# Shaping a nanobody against a Micromonospora CBM2 protein

Our target is a protein from Micromonospora that contains CBM2, a carbohydrate-binding module, and our sequence may cover just one domain of it. The site lies mainly near the C-terminal end, where strands and loops offer both side chains and exposed backbone.

Here is the target: MSATDTGEVAVSYKVLNEDGSSFRARLVVSNGSGESTDWRVELRFTGDVTGISASSGPGVSVTIKDRGWYLLSGTRPLDAGSQQTVQLRFSRTGGGEYPTLCTINGSACAVG

And here is our starting nanobody: EVQLVESGGGLVQAGGSLRLSCVASGIDLSTSPVAWYRQPPGNERDWVATIYKGDIIYADSVKGRFTVSRDNAKNTLYLQMNSLEPEDTATYYCWDQRHAIWGQGTLVTVSS

In silico complex, binder last:
Amino acid sequence: MSATDTGEVAVSYKVLNEDGSSFRARLVVSNGSGESTDWRVELRFTGDVTGISASSGPGVSVTIKDRGWYLLSGTRPLDAGSQQTVQLRFSRTGGGEYPTLCTINGSACAVG
Amino acid sequence: EVQLVESGGGLVQAGGSLRLSCVASGIDLSTSPVAWYRQPPGNERDWVATIYKGDIIYADSVKGRFTVSRDNAKNTLYLQMNSLEPEDTATYYCWDQRHAIWGQGTLVTVSS
């Protein structure tokens, strides 16, 4: 996994499959820093995404800020050098499977 | 080769206008959320606006003053900036979320 080139917390978002009213995605949070840390991912979609469910073995929390606007966080700190996979399922009324805004701890979801 | 190249930055007086371009090669901008970010001197990159599948969202600080558009035939994203303020001074970056690629940035300086 190369999402942590700079030794920071990074995230990747991949669409797994879709049908007309829903789609599934995988969110992988990687901690490339030298210490255990909390993570928070912000996902904002257009109004076409109407609902979310999330699951992760270590635990994940979802806060709904508004329709199509979600904050996800781990329920435990993520150990240095480790990663956490979150399975996501979204309901929708239109097209589009990628968020229009994605942040990880306030930064863009990829390391440039 | 995959790259994003911003252009159109420069020095402009407060109240003025400027149009930025982001030309992509090696990828098709229409298949991804594509965003403008800006980095004020000495600060972190801030989100400005995103376009995806015909939907556009803006940060509150630029709503009503900035307009995003895309020319699919030229594989180019534009940012029209009106009513510029000194606080808009920053390096502006183009970001393709699906491919996780940043442009090199173009500097905008707004003088009072």

Every structure and every gain or loss in binding that follows is a computer prediction, not a laboratory observation. Residues are numbered sequentially along each chain, not by an antibody scheme.

At the start, the binder's three CDR loops gather around target Y98, P99 and T100. Its framework helps too, with W47 against target L101, and Y37 and W102 against target A108. Each new design builds on the best design so far and is compared with it.

## D28T + R98H

Binder D28, in CDR1, has no lasting contact, while R98, in CDR3, lies against target Y98 and hydrogen-bonds to it. With threonine and histidine in their places, the design comes out behind in the prediction. The model cannot place it reliably, so contacts offer no explanation.

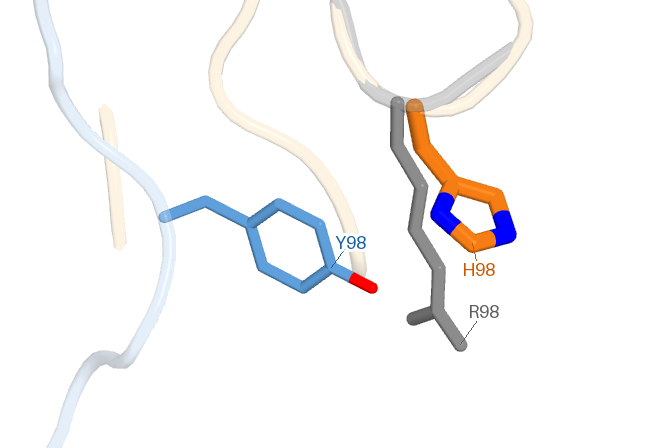
R98H is overlaid on the earlier pose near target Y98, with the old side chain gray, the new one orange and the target blue. These views use one predicted model apiece and draw its polar contacts as dashes; only those that persist from model to model count as bonds in the text.

## T50F + R98G

Binder T50, in CDR2, touches target T100 and hydrogen-bonds to its backbone, and R98 leans on target Y98. This pair of changes underperforms in silico. No dependable pose emerges. Phenylalanine may be too bulky here, or glycine may loosen CDR3.

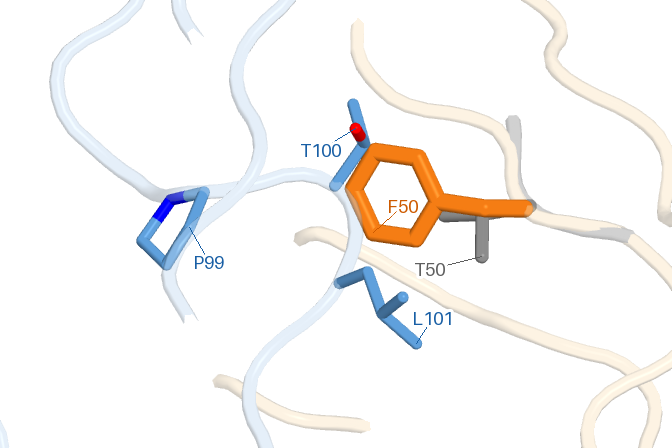
T50F is overlaid on the earlier pose beside target P99, T100 and L101.

## P33W + Y52A

In CDR1, P33 meets target Y98 and P99. In CDR2, Y52 covers target G96, Y98 and T100 and hydrogen-bonds to the E97 backbone. The predicted effect is negative, and the placement is uncertain. Plausibly, tryptophan crowds one spot or alanine leaves a gap at the other.

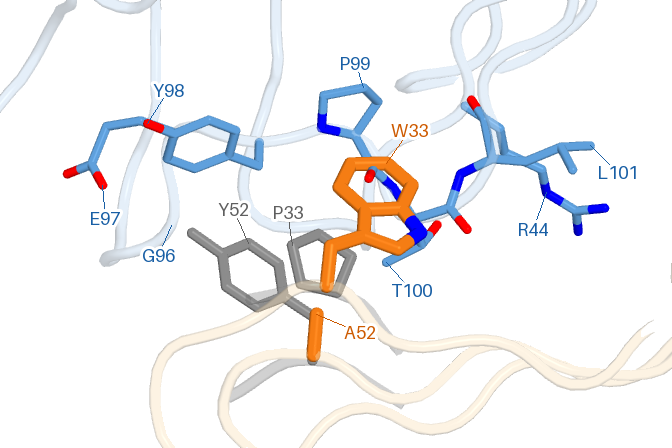
P33W + Y52A is laid onto the earlier pose along target G96 through L101.

## Y52L + R98K

Binder Y52 and R98 both touch target Y98. Substituting leucine and lysine makes the design less likely to bind, by the model. Without a trustworthy pose, we can only suspect that the flat ring or flat guanidinium group fits better. We keep the starting design.

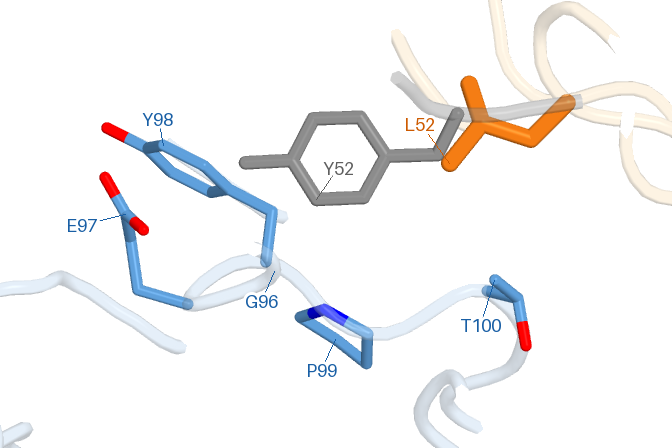
Y52L appears with target G96 through T100.

## R98H + H99R

Both changes fall in CDR3, where R98 hydrogen-bonds to target Y98 and H99 has no regular partner. The design comes out ahead in the prediction, and we carry both forward.

The binder shifts. H98 now meets target V111 and G112, and W95 reaches target A108. Binder Q97 gains a hydrogen bond to the target's C102 backbone and pairs backbone to backbone with V111. In exchange, binder P33 leaves target Y98 and P99, and binder T50 loses its hydrogen bond. The new backbone pairing probably outweighs those losses. Still, R99 makes no lasting contact, and R98H falls behind alongside D28T, so neither change gets sole credit.

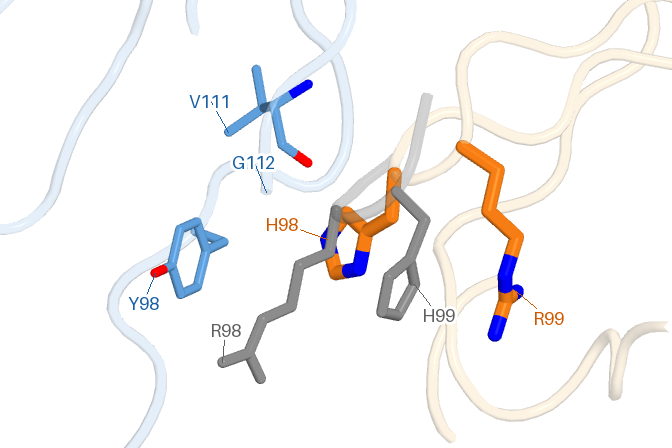
R98H + H99R is shown with target Y98, V111 and G112.

## W95F + A100V

In CDR3, W95 rests on target A108 and A110, while binder A100 just grazes A110. These changes are predicted to destabilize the complex severely, and no convincing pose remains. Phenylalanine may cover the small alanines less well than tryptophan's broad ring, or valine may crowd the loop.

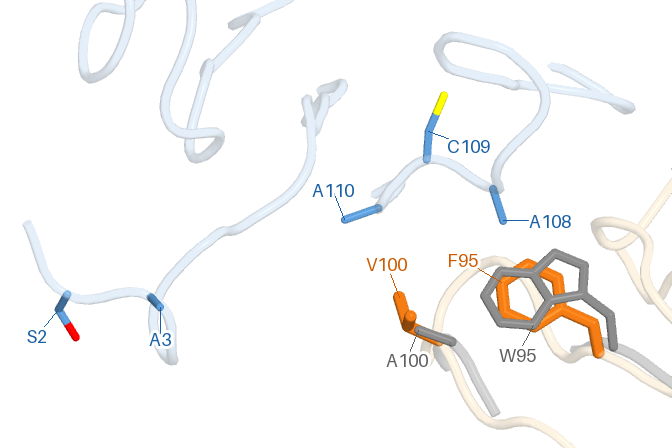
W95F + A100V is shown near target A108, C109 and A110.

## P33A + V34I

Back in CDR1, P33 now touches target T100, and V34 has no persistent contact. This design outperforms the best design so far by a wide margin in silico, so both changes stay.

A33 still touches target T100, and I34 remains uninvolved. The gains appear elsewhere, as binder Y52 settles against target T100 and binder Q97 against target L101. Perhaps releasing proline's backbone constraint, or adding bulk next door, seats the loops better.

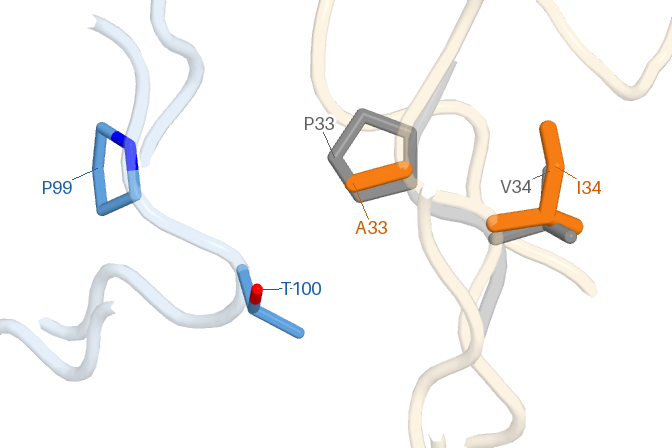
P33A + V34I appears beside target P99 and T100.

## D55H + H98L

Binder D55, in CDR2, touches and hydrogen-bonds to target T46, and H98 now contacts target Y98 and V111. The predicted effect is strongly negative, with no reliable placement. Leucine may be a poor substitute for histidine's flat, polar ring, though the larger residue at 55 could also interfere.

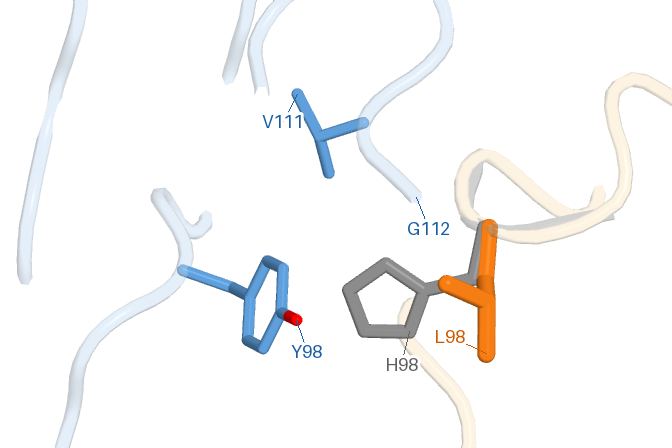
H98L is overlaid on the earlier pose with target Y98, V111 and G112.

## S30R + G54D

Neither S30 in CDR1 nor G54 in CDR2 holds a contact with the target. Making both charged is predicted to stabilize the complex, and this becomes the best design so far. The new residues also lack lasting contacts, although binder W95 adds target C109. The effect may be indirect, and the contacts do not really explain it.

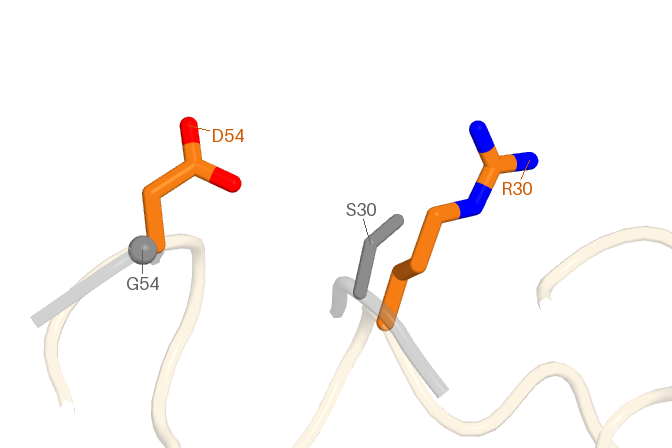
S30R + G54D is shown with no target residue close enough to draw.

## D55Q + H98L

Again we change binder D55, bonded to target T46, and H98, against target Y98 and V111. The design comes out far behind in the prediction, and its pose is unresolved. H98L is common to both of these large losses, which casts suspicion on leucine without isolating it.

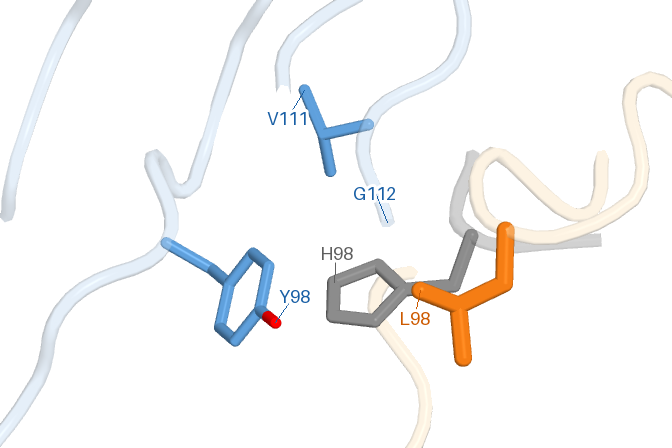
H98L is laid onto the earlier pose near target Y98, V111 and G112.

## D55E + I57V

In CDR2, D55 bonds to target T46, and I57 lies against target R44 and T100. Lengthening the first and shortening the second makes the design much less likely to bind, by the model. There is no firm pose to inspect, but glutamate may overshoot its partner or valine fall short.

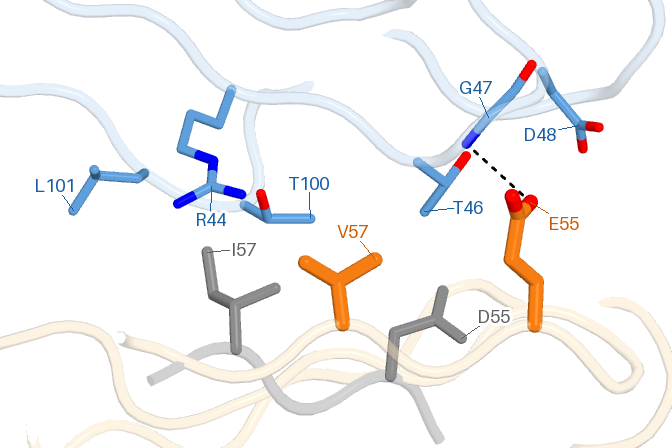
D55E + I57V appears with target R44, T46, D48 and T100.

## Y52R + D55E

Binder Y52 covers target Y98 and T100, and D55 holds target T46. This variant underperforms badly in silico and cannot be placed with confidence. A flexible, charged arginine may not replace aromatic packing, and glutamate is again a suspect.

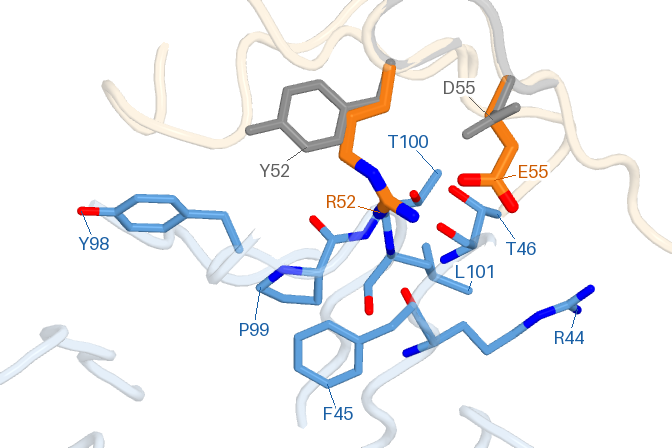
Y52R + D55E is overlaid on the earlier pose near target R44, T46, Y98 and T100.

## Y52F + Q97Y

Binder Y52 sits on target Y98 and T100. In CDR3, Q97 hydrogen-bonds to the target backbone at P99, C102 and V111, and nestles against L101, C102 and V111. The predicted effect is sharply negative, leaving no credible pose. Tyrosine probably cannot reproduce the bonds of glutamine's slim amide, although losing the hydroxyl at 52 may matter too.

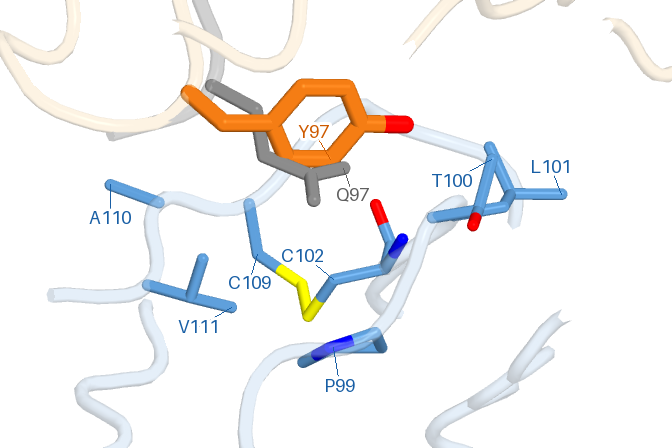
Q97Y is laid onto the earlier pose among target P99, L101, C102 and V111.

## T50S + D55G

Binder T50 touches target T100, and D55 hydrogen-bonds to target T46. With both side chains trimmed, the design comes out about level in the prediction, so we do not adopt it.

S50 keeps its contact, while G55 only brushes target T46 and T100. The aspartate's hydrogen bond therefore looks dispensable. Earlier losses involving position 55 more likely reflect added bulk or the accompanying change.

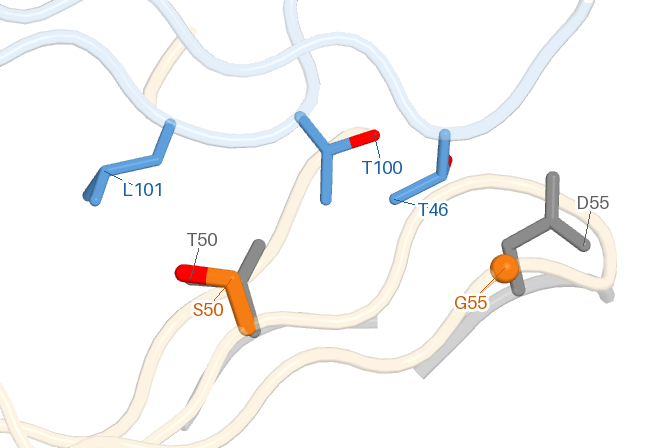
T50S + D55G is shown with target T46, T100 and L101.

## Y52I + A100I

Binder Y52 lies across target Y98 and T100, and A100 skims target A110. Isoleucine at both positions is predicted to destabilize the complex greatly. The model finds no clear arrangement. A branched chain may be a poor replacement for the ring at 52, or too large at 100.

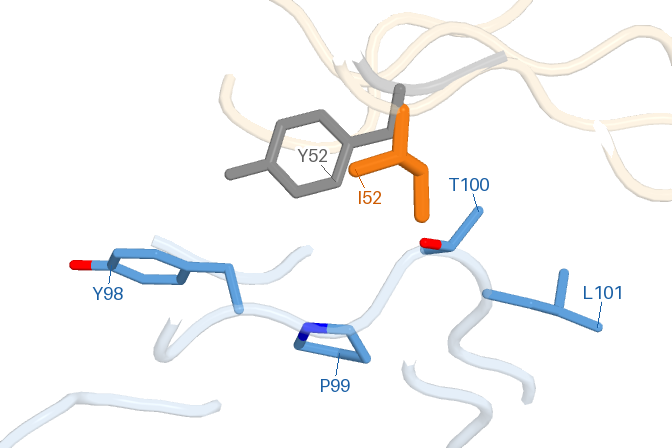
Y52I is overlaid on the earlier pose beside target Y98 through L101.

## I57L + A100V

Binder I57 contacts target R44 and T100, while A100 sits at the edge of target A110. The design falls far behind in the prediction, without a dependable pose. Every design that enlarges binder position 100 loses heavily, suggesting limited room, though leucine's different branching could contribute.

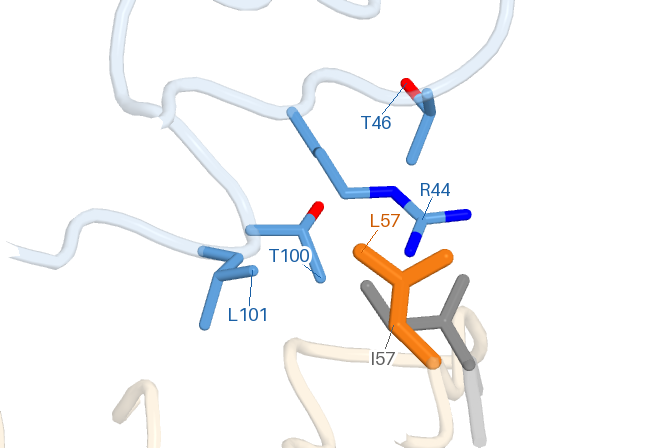
I57L appears with target R44, T46, T100 and L101.

## R98H + H99R + P33A + V34I + S30R + G54D

Together, the retained changes give the overall best design, which comes out far ahead of the start in the prediction and has a confidently modelled interface.

Its sequence is: EVQLVESGGGLVQAGGSLRLSCVASGIDLRTSAIAWYRQPPGNERDWVATIYKDDIIYADSVKGRFTVSRDNAKNTLYLQMNSLEPEDTATYYCWDQHRAIWGQGTLVTVSS

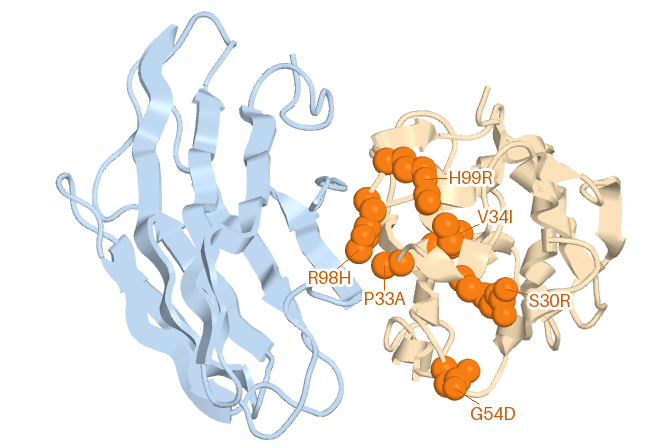
The whole final complex shows the target in pale blue, the binder in pale orange and the changed side chains as orange spheres.

So what does this target want? The predictions favor a binder that hydrogen-bonds to its exposed backbone through glutamine at 97, with rings packed around it. Those are binder W95 over target A108 to A110, H98 against target Y98 and V111, and Y52 over target Y98 and T100. Framework W47 covers target L101, and Y37 and W102 cover target A108.

Around target T100, the favored design has small side chains at binder positions 33 and 50, and isoleucine at 57. It also carries R30, I34, D54 and R99, whose contributions, if any, appear indirect.

The predictions argue against enlarging binder positions 50, 55 or 100, replacing Y52, I57, W95 or Q97, and putting leucine at 98. Because every change comes paired with another, each of these preferences remains an inference.